Side-chain replacements in a minibinder against 6-phosphogluconolactonase

The starting design was a 66-residue minibinder set against 6-phosphogluconolactonase from Clostridia. Nothing was measured experimentally: all structures and binding effects were computational predictions.

Target sequence: MKTQENSKTVKLYTGSYNAPVLTGDGSAYQGNGEGICLWSFDEETGGLEKQESYGQALNASWLTFSPDGRLLYAVNELDDYQGTHGGALSAYKLEDDGRLAMINILPVMGAAPCHVSCDEQRRFVYTANYNGGSLSCFRLAEDGSLSEMYWQLVHQFGEKENRDGRDRLRNPVRQEKPHVHSAAIKGDTLWIADLGTDEVSCMAPGKCGGEMERAASVFLPVGSGPRSIAFSNDGSHVYVTCELSNEIAVLQWEKEEKRISVQQMISSLPENDGNGEKTQSSTVGGIVLSPDGRYLYVGNRGDDSIGVYHVDNQGNLSGVQWISSDGRNPRGFQISTSGRWLLAANQDSDNLVVFERDGETGKLEKRWVYEAGAVVCLQFLK

Starting design: MDDETFKVIRLENGLYMFYDPDGTRFYILSEEMLKSILEYYKDNVEFVDDEDDEDFIRFILKKEED

Here is the predicted structure of the unmutated complex.
């Protein structure tokens, strides 16, 4: 008789808001989160069990692992960490059982850091600072600790773009200044989405090896508000959520020509709400691609739906499904390593929802709901 | 002849500011990053003395030779 096989369990880390922060319109927000939480996730059933919480991790609104999975970096999305007029970046060591041990924490010299990425090969960590309108770079020591800020890139509105009339067409509340929202690594390049300028840039290593140079950029339609970035598996297409216009930009990356072009703009929302009326404002946020690259998922905060898109052989998107996130303000989500599960973090309803994903159709079906205060991001340890 | 003159502004907090020529970005550099840049280009860097401006480091980056 065969022995019963154990279900596979993996570690899942969630981040939350648990301290005051200013939102994009300048209003104050205070979440009720527990900081970073460690969960055991059952890949066979979709079940979650909370293992540990780290309440000292303030507003850990984005998490990333080193590629070897031994280190975790978290932004602390704050506007005035210890009087520095900016937020912070925390580094953690993962113990053998998945518990976190803090290594150090440094100011990022930019307000409201909201995205972090790790280039283990070049030994850098980058933060996107939303209210700072900037990108900070930190060097890693051999033990994974952070050195002081190595450099920062600060965005400004260009004089040419202002003379071309873009300054009069920007959203005066949300695009009053540059707002760097994400800094995503693909290979040796770093891609920057600036919600304030509507610019998406591809940065490549500079001649000195420590800085990044703009290899290419594109301006999306004025008022788009680029936010989050996903890449096709071969890197030929770049998918960008446009928070302010509720669209997904499909960008073609022609690496040899160093050219970014807009291939498609498609709504993140269903064509109609069923009666032609808008019931609530919405802002598209997060974006993930299925492991096989055939399906793309976005979260609509306000509509409170997950949009599911098929990715065709030319990289174009077509809508497949809009399903309730089963909560309010689905800010974060991730697909499990197996591709079988999608998890959605609903910031304003304090729940983490587990959807089963059909690998052939990309469609989602709700399976489980878990309580998680002000949860906003999540990452599986692979 | 076609060398570019660069100006790096020393800030009160011990950091350095360098402007991207297109005016849409600027860098805030650590002293270590600035030293790394100067060391990388040292054979192709010419410092410009400016007696009237102690808050600036000026240098010329010469074009790379074959």
């Amino acid at each position: 008789m065969k022995t019963q096989e154990n279900s596979k369990t993996v570690k899942l880390y969630t981040g939350s808001y648990n301290a005051p922060v200013l939102t994009g319109d300048g209003s104050a927000y205070q979440g009720n989160g527990e900081g970073i939480c460690l969960w055991s996730f059952d890949e066979e059933t979709g079940g979650l069990e909370k293992q540990e919480s780290y309440g000292q991790a303030l507003n850990a609104s984005w998490l990333t692992f080193s590629p070897d999975g031994r280190l975790l970096y978290a932004v602390n999305e704050l506007d005035d960490y210890q009087g520095t007029h900016g937020g912070a970046l925390s580094a953690y060591k993962l113990e053998d059982d998945g518990r976190l041990a803090m290594i150090n924490i440094l100011p990022v010299m930019g307000a409201a850091p909201c995205h972090v990425s790790c280039d283990e090969q070049r030994r850098f960590v980058y933060t996107a600072n939303y209210n700072g309108g900037s990108l900070s770079c930190f060097r890693l020591a051999e033990d994974g600790s952070l050195s002081e800020m190595y450099w920062q890139l600060v965005h400004q509105f260009g004089e040419k773009e202002n003379r071309d009339g873009r300054d009069r067409l920007r959203n005066p509340v949300r695009q009053e200044k540059p707002h760097v929202h994400s800094a995503a690594i693909k290979g040796d390049t770093l891609w920057i989405a600036d919600l304030g300028t509507d610019e998406v840039s591809c940065m490549a290593p500079g001649k000195c090896g420590g800085e990044m140079e703009r290899a290419a950029s594109v301006f999306l339609p004025v008022g788009s508000g680029p936010r989050s970035i996903a890449f096709s598996n071969d890197g030929s297409h770049v998918y960008v959520t446009c928070e302010l216009s509720n669209e997904i930009a499909v960008l073609q990356w022609e690496k040899e020509e160093k050219r970014i072009s807009v291939q498609q703009m498609i709504s993140s929302l269903p064509e109609n709400d069923g009666n032609g009326e808008k019931t609530q404002s919405s802002t598209v946020g997060g974006i993930v691609l299925s492991p096989d690259g055939r399906y793309l998922y976005v979260g609509n905060r306000g509509d409170d739906s997950i949009g599911v898109y098929h990715v065709d052989n030319q990289g174009n998107l077509s809508g497949v499904q809009w399903i309730s996130s089963d909560g309010r303000n689905p800010r974060g989500f991730q697909i499990s390593t197996s591709g079988r599960w999608l998890l959605a973090a609903n910031q304003d309803s304090d729940n983490l929802v587990v959807f089963e994903r059909d690998g052939e159709t990309g469609k989602l079906e709700k399976r489980w709901v878990y309580e998680a205060g002000a949860v906003v991001c999540l990452q599986f340890l692979k | 002849m076609d060398d570019e003159t660069f100006k790096v502004i020393r800030l009160e907090n011990g950091l350095y500011m360098f402007y991207d020529p297109d005016g849409t970005r600027f860098y805030i550099l650590s002293e270590e990053m600035l030293k790394s840049i100067l060391e990388y280009y040292k054979d192709n860097v010419e410092f410009v003395d400016d007696e009237d401006d102690e808050d600036f480091i000026r240098f010329i980056l010469k074009k790379e030779e074959d």

The binder's third strand paired with a target strand, with backbone hydrogen bonds from F26 to target V154 and from I28 to target Q152. Binder loop residues T24 and S30 extended the pairing at either end, while D22 and R25 lay near target R214. The binder's first helix covered target Y150, W151, K207 and C208. Below, target residues are labelled as such, and "the template" means the best design so far.

Round 1. S30I replaced a loop serine that rested against target Y150 and hydrogen-bonded to its backbone. The model output for S30I was impaired binding, so the starting design remained the template. Isoleucine kept the packing and the bond between backbones, but had no hydroxyl for the side-chain hydrogen bond, which probably explained the loss.

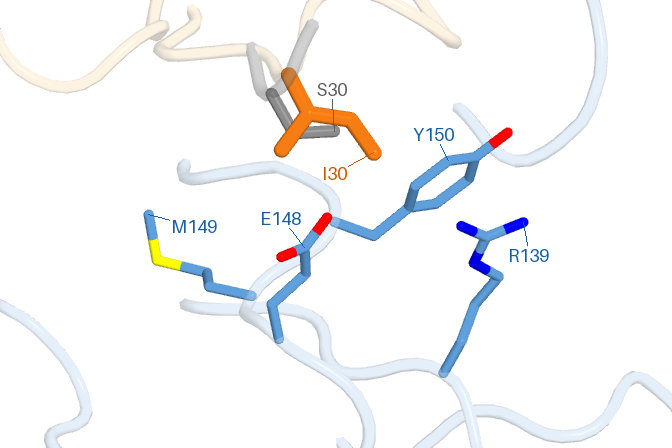
S30I beside target R139, E148, M149 and Y150, with the old side chain gray, the new one orange and target residues blue. Each close-up shows one of several predicted models, with close polar atoms joined by dashes; some don't hold up in repeat predictions, and the text doesn't count them.

Round 2. L15M+I28R+Y41I changed a second-strand leucine that grazed target M149, the isoleucine against target Q152, and a first-helix tyrosine on target C208. The set amounted to a large predicted downgrade to binding and was dropped. The variant could not be placed reliably on the target, so its contacts were unknown. A charge at position 28 or a smaller side chain at 41 may have spoiled the packing, but neither was tested alone.

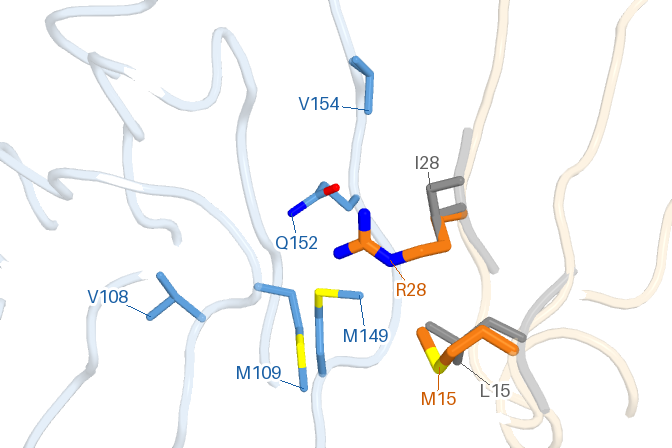
I28R and L15M, overlaid on the template's pose, near target M109, M149, Q152 and V154.

Round 3. L15Y changed only the leucine that brushed target M149. Once this variant was adopted, the binder was predicted to bind more tightly, and it became the template. Tyrosine lay against target M149 and hydrogen-bonded to its backbone, suggesting that the longer aromatic side chain closed a gap that leucine had left.

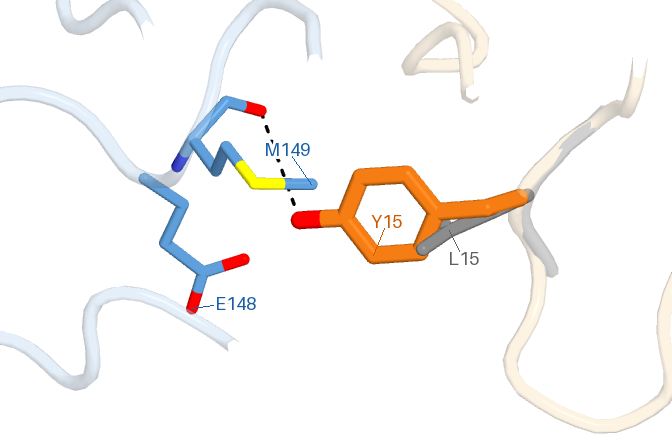
L15Y with target E148 and M149.

Round 4. Y27M+I28V+K63Q altered the third strand and second helix. Y27 had covered target W151 and L153 and hydrogen-bonded to the backbone of target M212, I28 had leaned on target Q152, and K63 had no lasting contact. Through these replacements the predicted affinity rose, and all three entered the template. M27 kept the packing without the hydrogen bond, V28 kept the strand pairing and met target M149, and Q63 stayed unengaged. Elsewhere, R25 gained bonds to target E211 and M212, while Y15 and T24 lost hydrogen bonds to the target backbone and D22 lost its salt bridge to target R214. The strand may have settled more comfortably, but no single replacement could be credited.

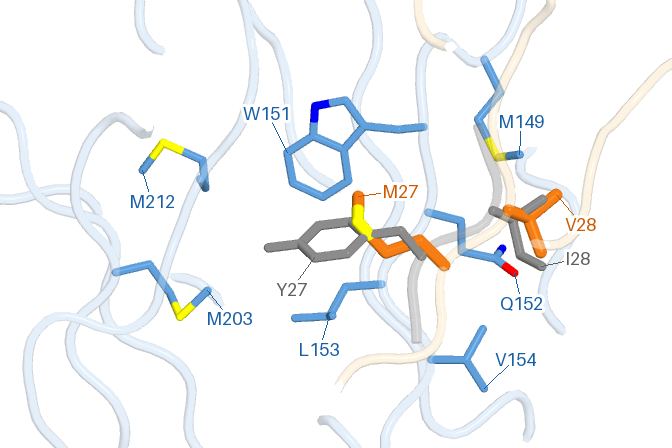
Y27M and I28V among target M149, W151, Q152, L153 and M212.

Round 5. R25E reversed the charge of a loop arginine that touched target L153, formed a salt bridge with target E211 and bonded to the backbone of target M212. Once R25E was introduced, the modelled interaction strengthened, and it was carried forward. Glutamate still touched target L153 and now paired with target R214; T24 gained contact with target G158, and M27 left target L153. An acid probably suited this spot because of target R214, whose like charge R25 had faced in the starting design.

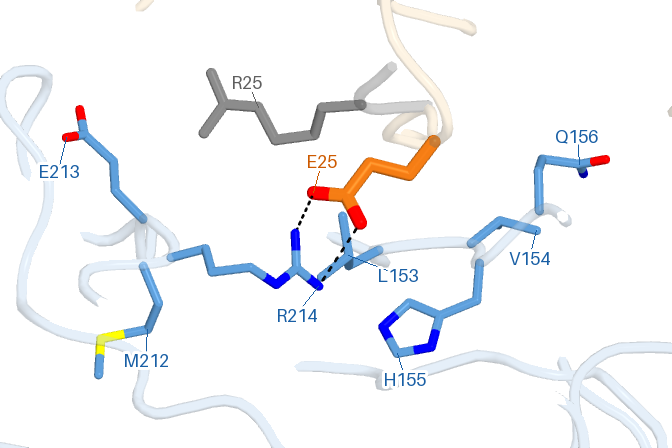
R25E near target L153, H155, M212 and R214.

Round 6. Y40V shortened a first-helix residue lying on target K207 and C208. For Y40V, predicted binding was about steady, and the template kept tyrosine. Valine reached both of the same residues, and M33 added contact with target G210, so the aromatic ring appeared dispensable.

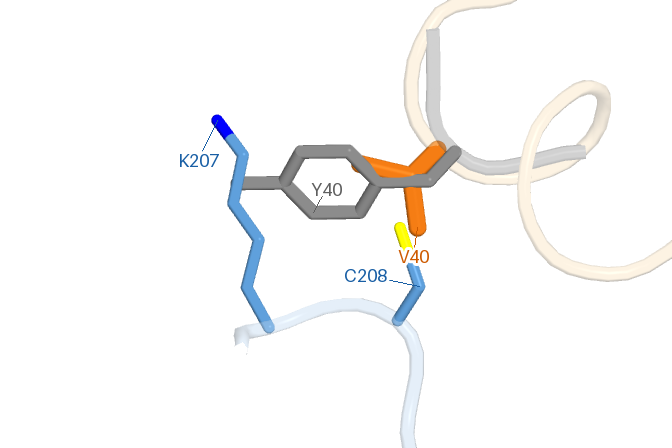
Y40V with target K207 and C208.

Round 7. I9T replaced a first-strand isoleucine with no persistent target contact. The model returned impaired binding, and I9 stayed. Threonine did not engage the target either, so contacts did not explain the result. A smaller, more polar residue may have supported the binder's own fold less well.

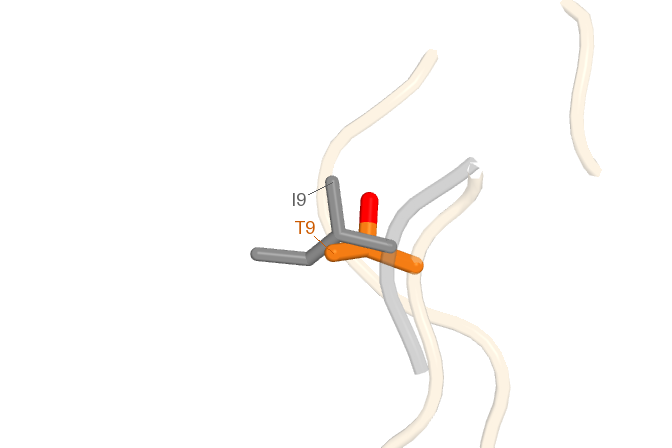
I9T, with no target residue near enough to be drawn.

Round 8. F26N replaced the third-strand phenylalanine that lay across target V154 and Q156. This was a computed downgrade to binding and was not kept. Asparagine preserved the backbone pairing and hydrogen-bonded to target Q156, and D20, G23 and T24 also gained hydrogen bonds. However, the ring's packing vanished, along with packing by T24, E25 and V28. The new bonds apparently could not compensate, perhaps because polar groups must give up water to form them.

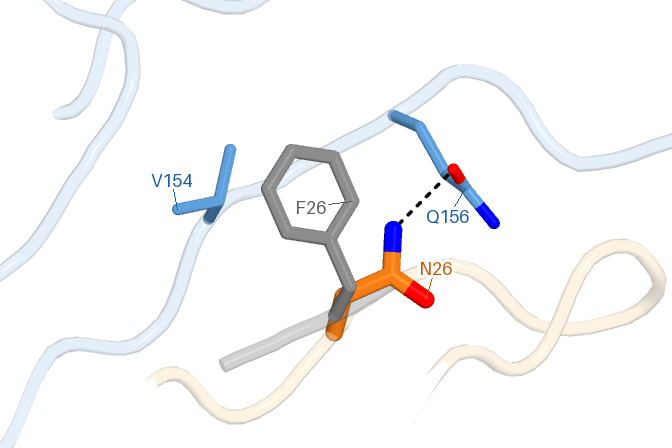
F26N with target V154 and Q156.

Round 9. E12K+T24D+E25D changed three loop residues: E12 had no stable contact, T24 touched target G158, and E25 engaged target L153 and R214. With this variant, the binder was predicted to bind far more loosely, and the template stood. K12 remained unengaged. D24 bonded to the backbone of target E159 but sat near the like charge of target E161. D25 kept the salt bridge while trading target L153 for target H155 and Q156, and V28 lost target M149. Repulsion and lost packing were plausible causes, though the replacements could not be separated.

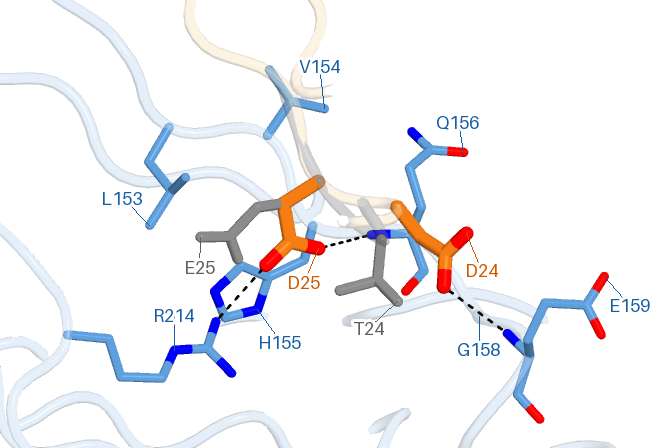
T24D and E25D near target L153, H155, Q156, G158, E159 and R214.

Round 10. I60V trimmed a methyl group from a second-helix residue with no sustained target contact. Through this replacement the predicted affinity fell sharply, so I60 was retained. Valine made no steady contact either, but T24 lost target G158 and V28 lost target M149, while M27 regained target L153. These shifts hardly explained so large a fall; disturbed packing within the binder was one possibility.

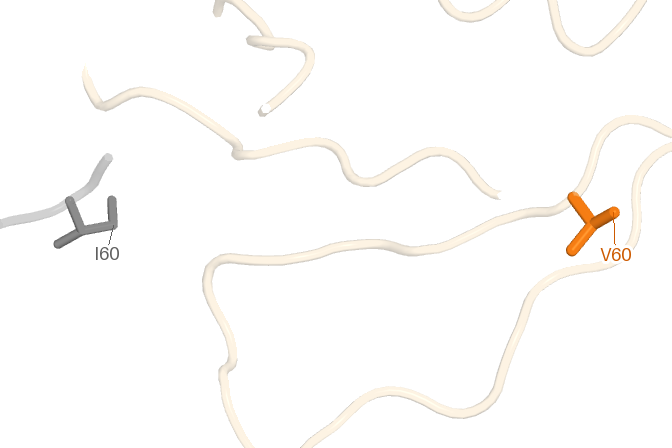
I60V, with the old binder overlaid on the new pose and no target residue close enough to show.

Round 11. V28H+L29M+E32Q changed the valine on target M149, a leucine skimming target Y150 and W151, and a first-helix glutamate that touched target Y150 and formed a salt bridge with target R139. Once these were introduced, the modelled interaction weakened greatly, and none was kept. H28 moved its packing to target Q152 and V154, and F26 lost its packing against the latter. M29 remained marginal, Q32 hydrogen-bonded to target R139, and S36 bonded to target E211. Histidine may have crowded F26, although its effect was not isolated.

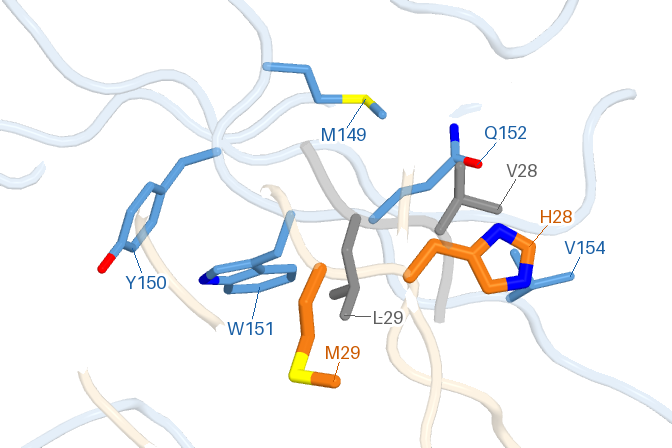
V28H and L29M along target M149, Y150, W151, Q152 and V154.

Round 12. E32R reversed the charge of the glutamate that paired with target R139 and rested on target Y150. For E32R, computed binding was roughly unchanged, and the template kept E32. Arginine lay against target Y150 and R139, despite the latter's like charge, and formed a salt bridge with target E148; V28 lost target M149. The new bridge probably offset the costs.

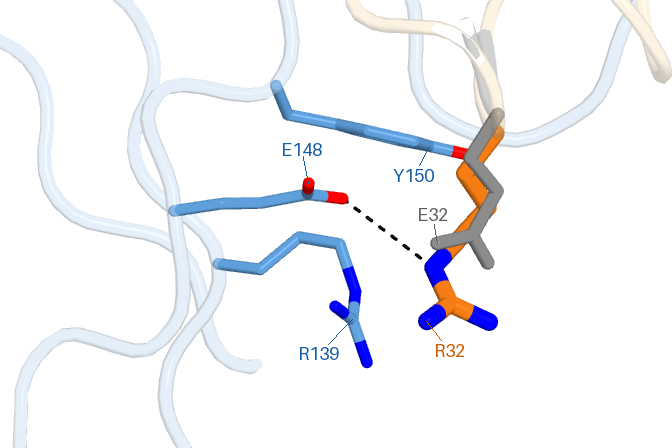
E32R with target R139, E148 and Y150.

Round 13. E32R+E39D+F56K combined the same reversal beside target R139 with replacements in the first and second helices, at positions lacking steady target contacts. The model output was severely impaired binding, and the template was unchanged. R32 again bridged to target E148, while D39 and K56 stayed unengaged. Since E32R alone had been neutral, the other replacements or their combination with it were implicated. Interface contacts offered little explanation, but exchanging F56 for a charged residue may have damaged the binder's core.

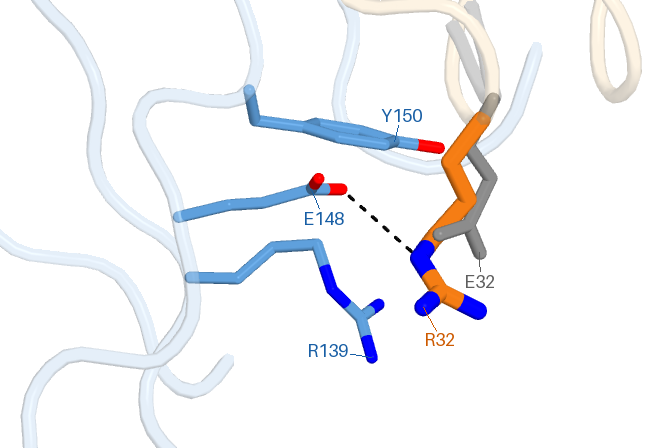
E32R in the combined variant, beside target R139, E148 and Y150.

The best design was the template from round 5, carrying L15Y+R25E+Y27M+I28V+K63Q. It was predicted to bind far better than the starting design, and its interface was modelled with confidence.

Final design: MDDETFKVIRLENGYYMFYDPDGTEFMVLSEEMLKSILEYYKDNVEFVDDEDDEDFIRFILKQEED

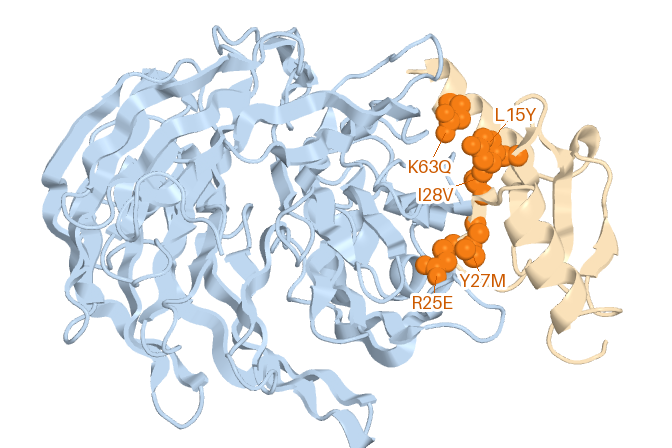
The final complex, with the target pale blue, the binder pale orange and side chains differing from the start as orange spheres.

The predictions favored a binder whose backbone paired with target Y150, Q152 and V154, supported by nonpolar side chains: a ring at 26, and methionine and valine at 27 and 28, though those two arrived together. They also favored tyrosine at 15 against target M109 and M149, glutamate at 25 facing target R214, and a small hydroxyl-bearing residue at 30. On the first helix, M33, I37 and Y41 supplied further packing, while position 32 accepted glutamate or arginine and position 40 tyrosine or valine. The predictions argued against trading the ring at 26 for hydrogen bonds and, less certainly, against bulky polar residues at 28 or an acid at 24. They also favored preserving I9, I60 and probably F56, hydrophobic residues that seemed to matter without steadily touching the target.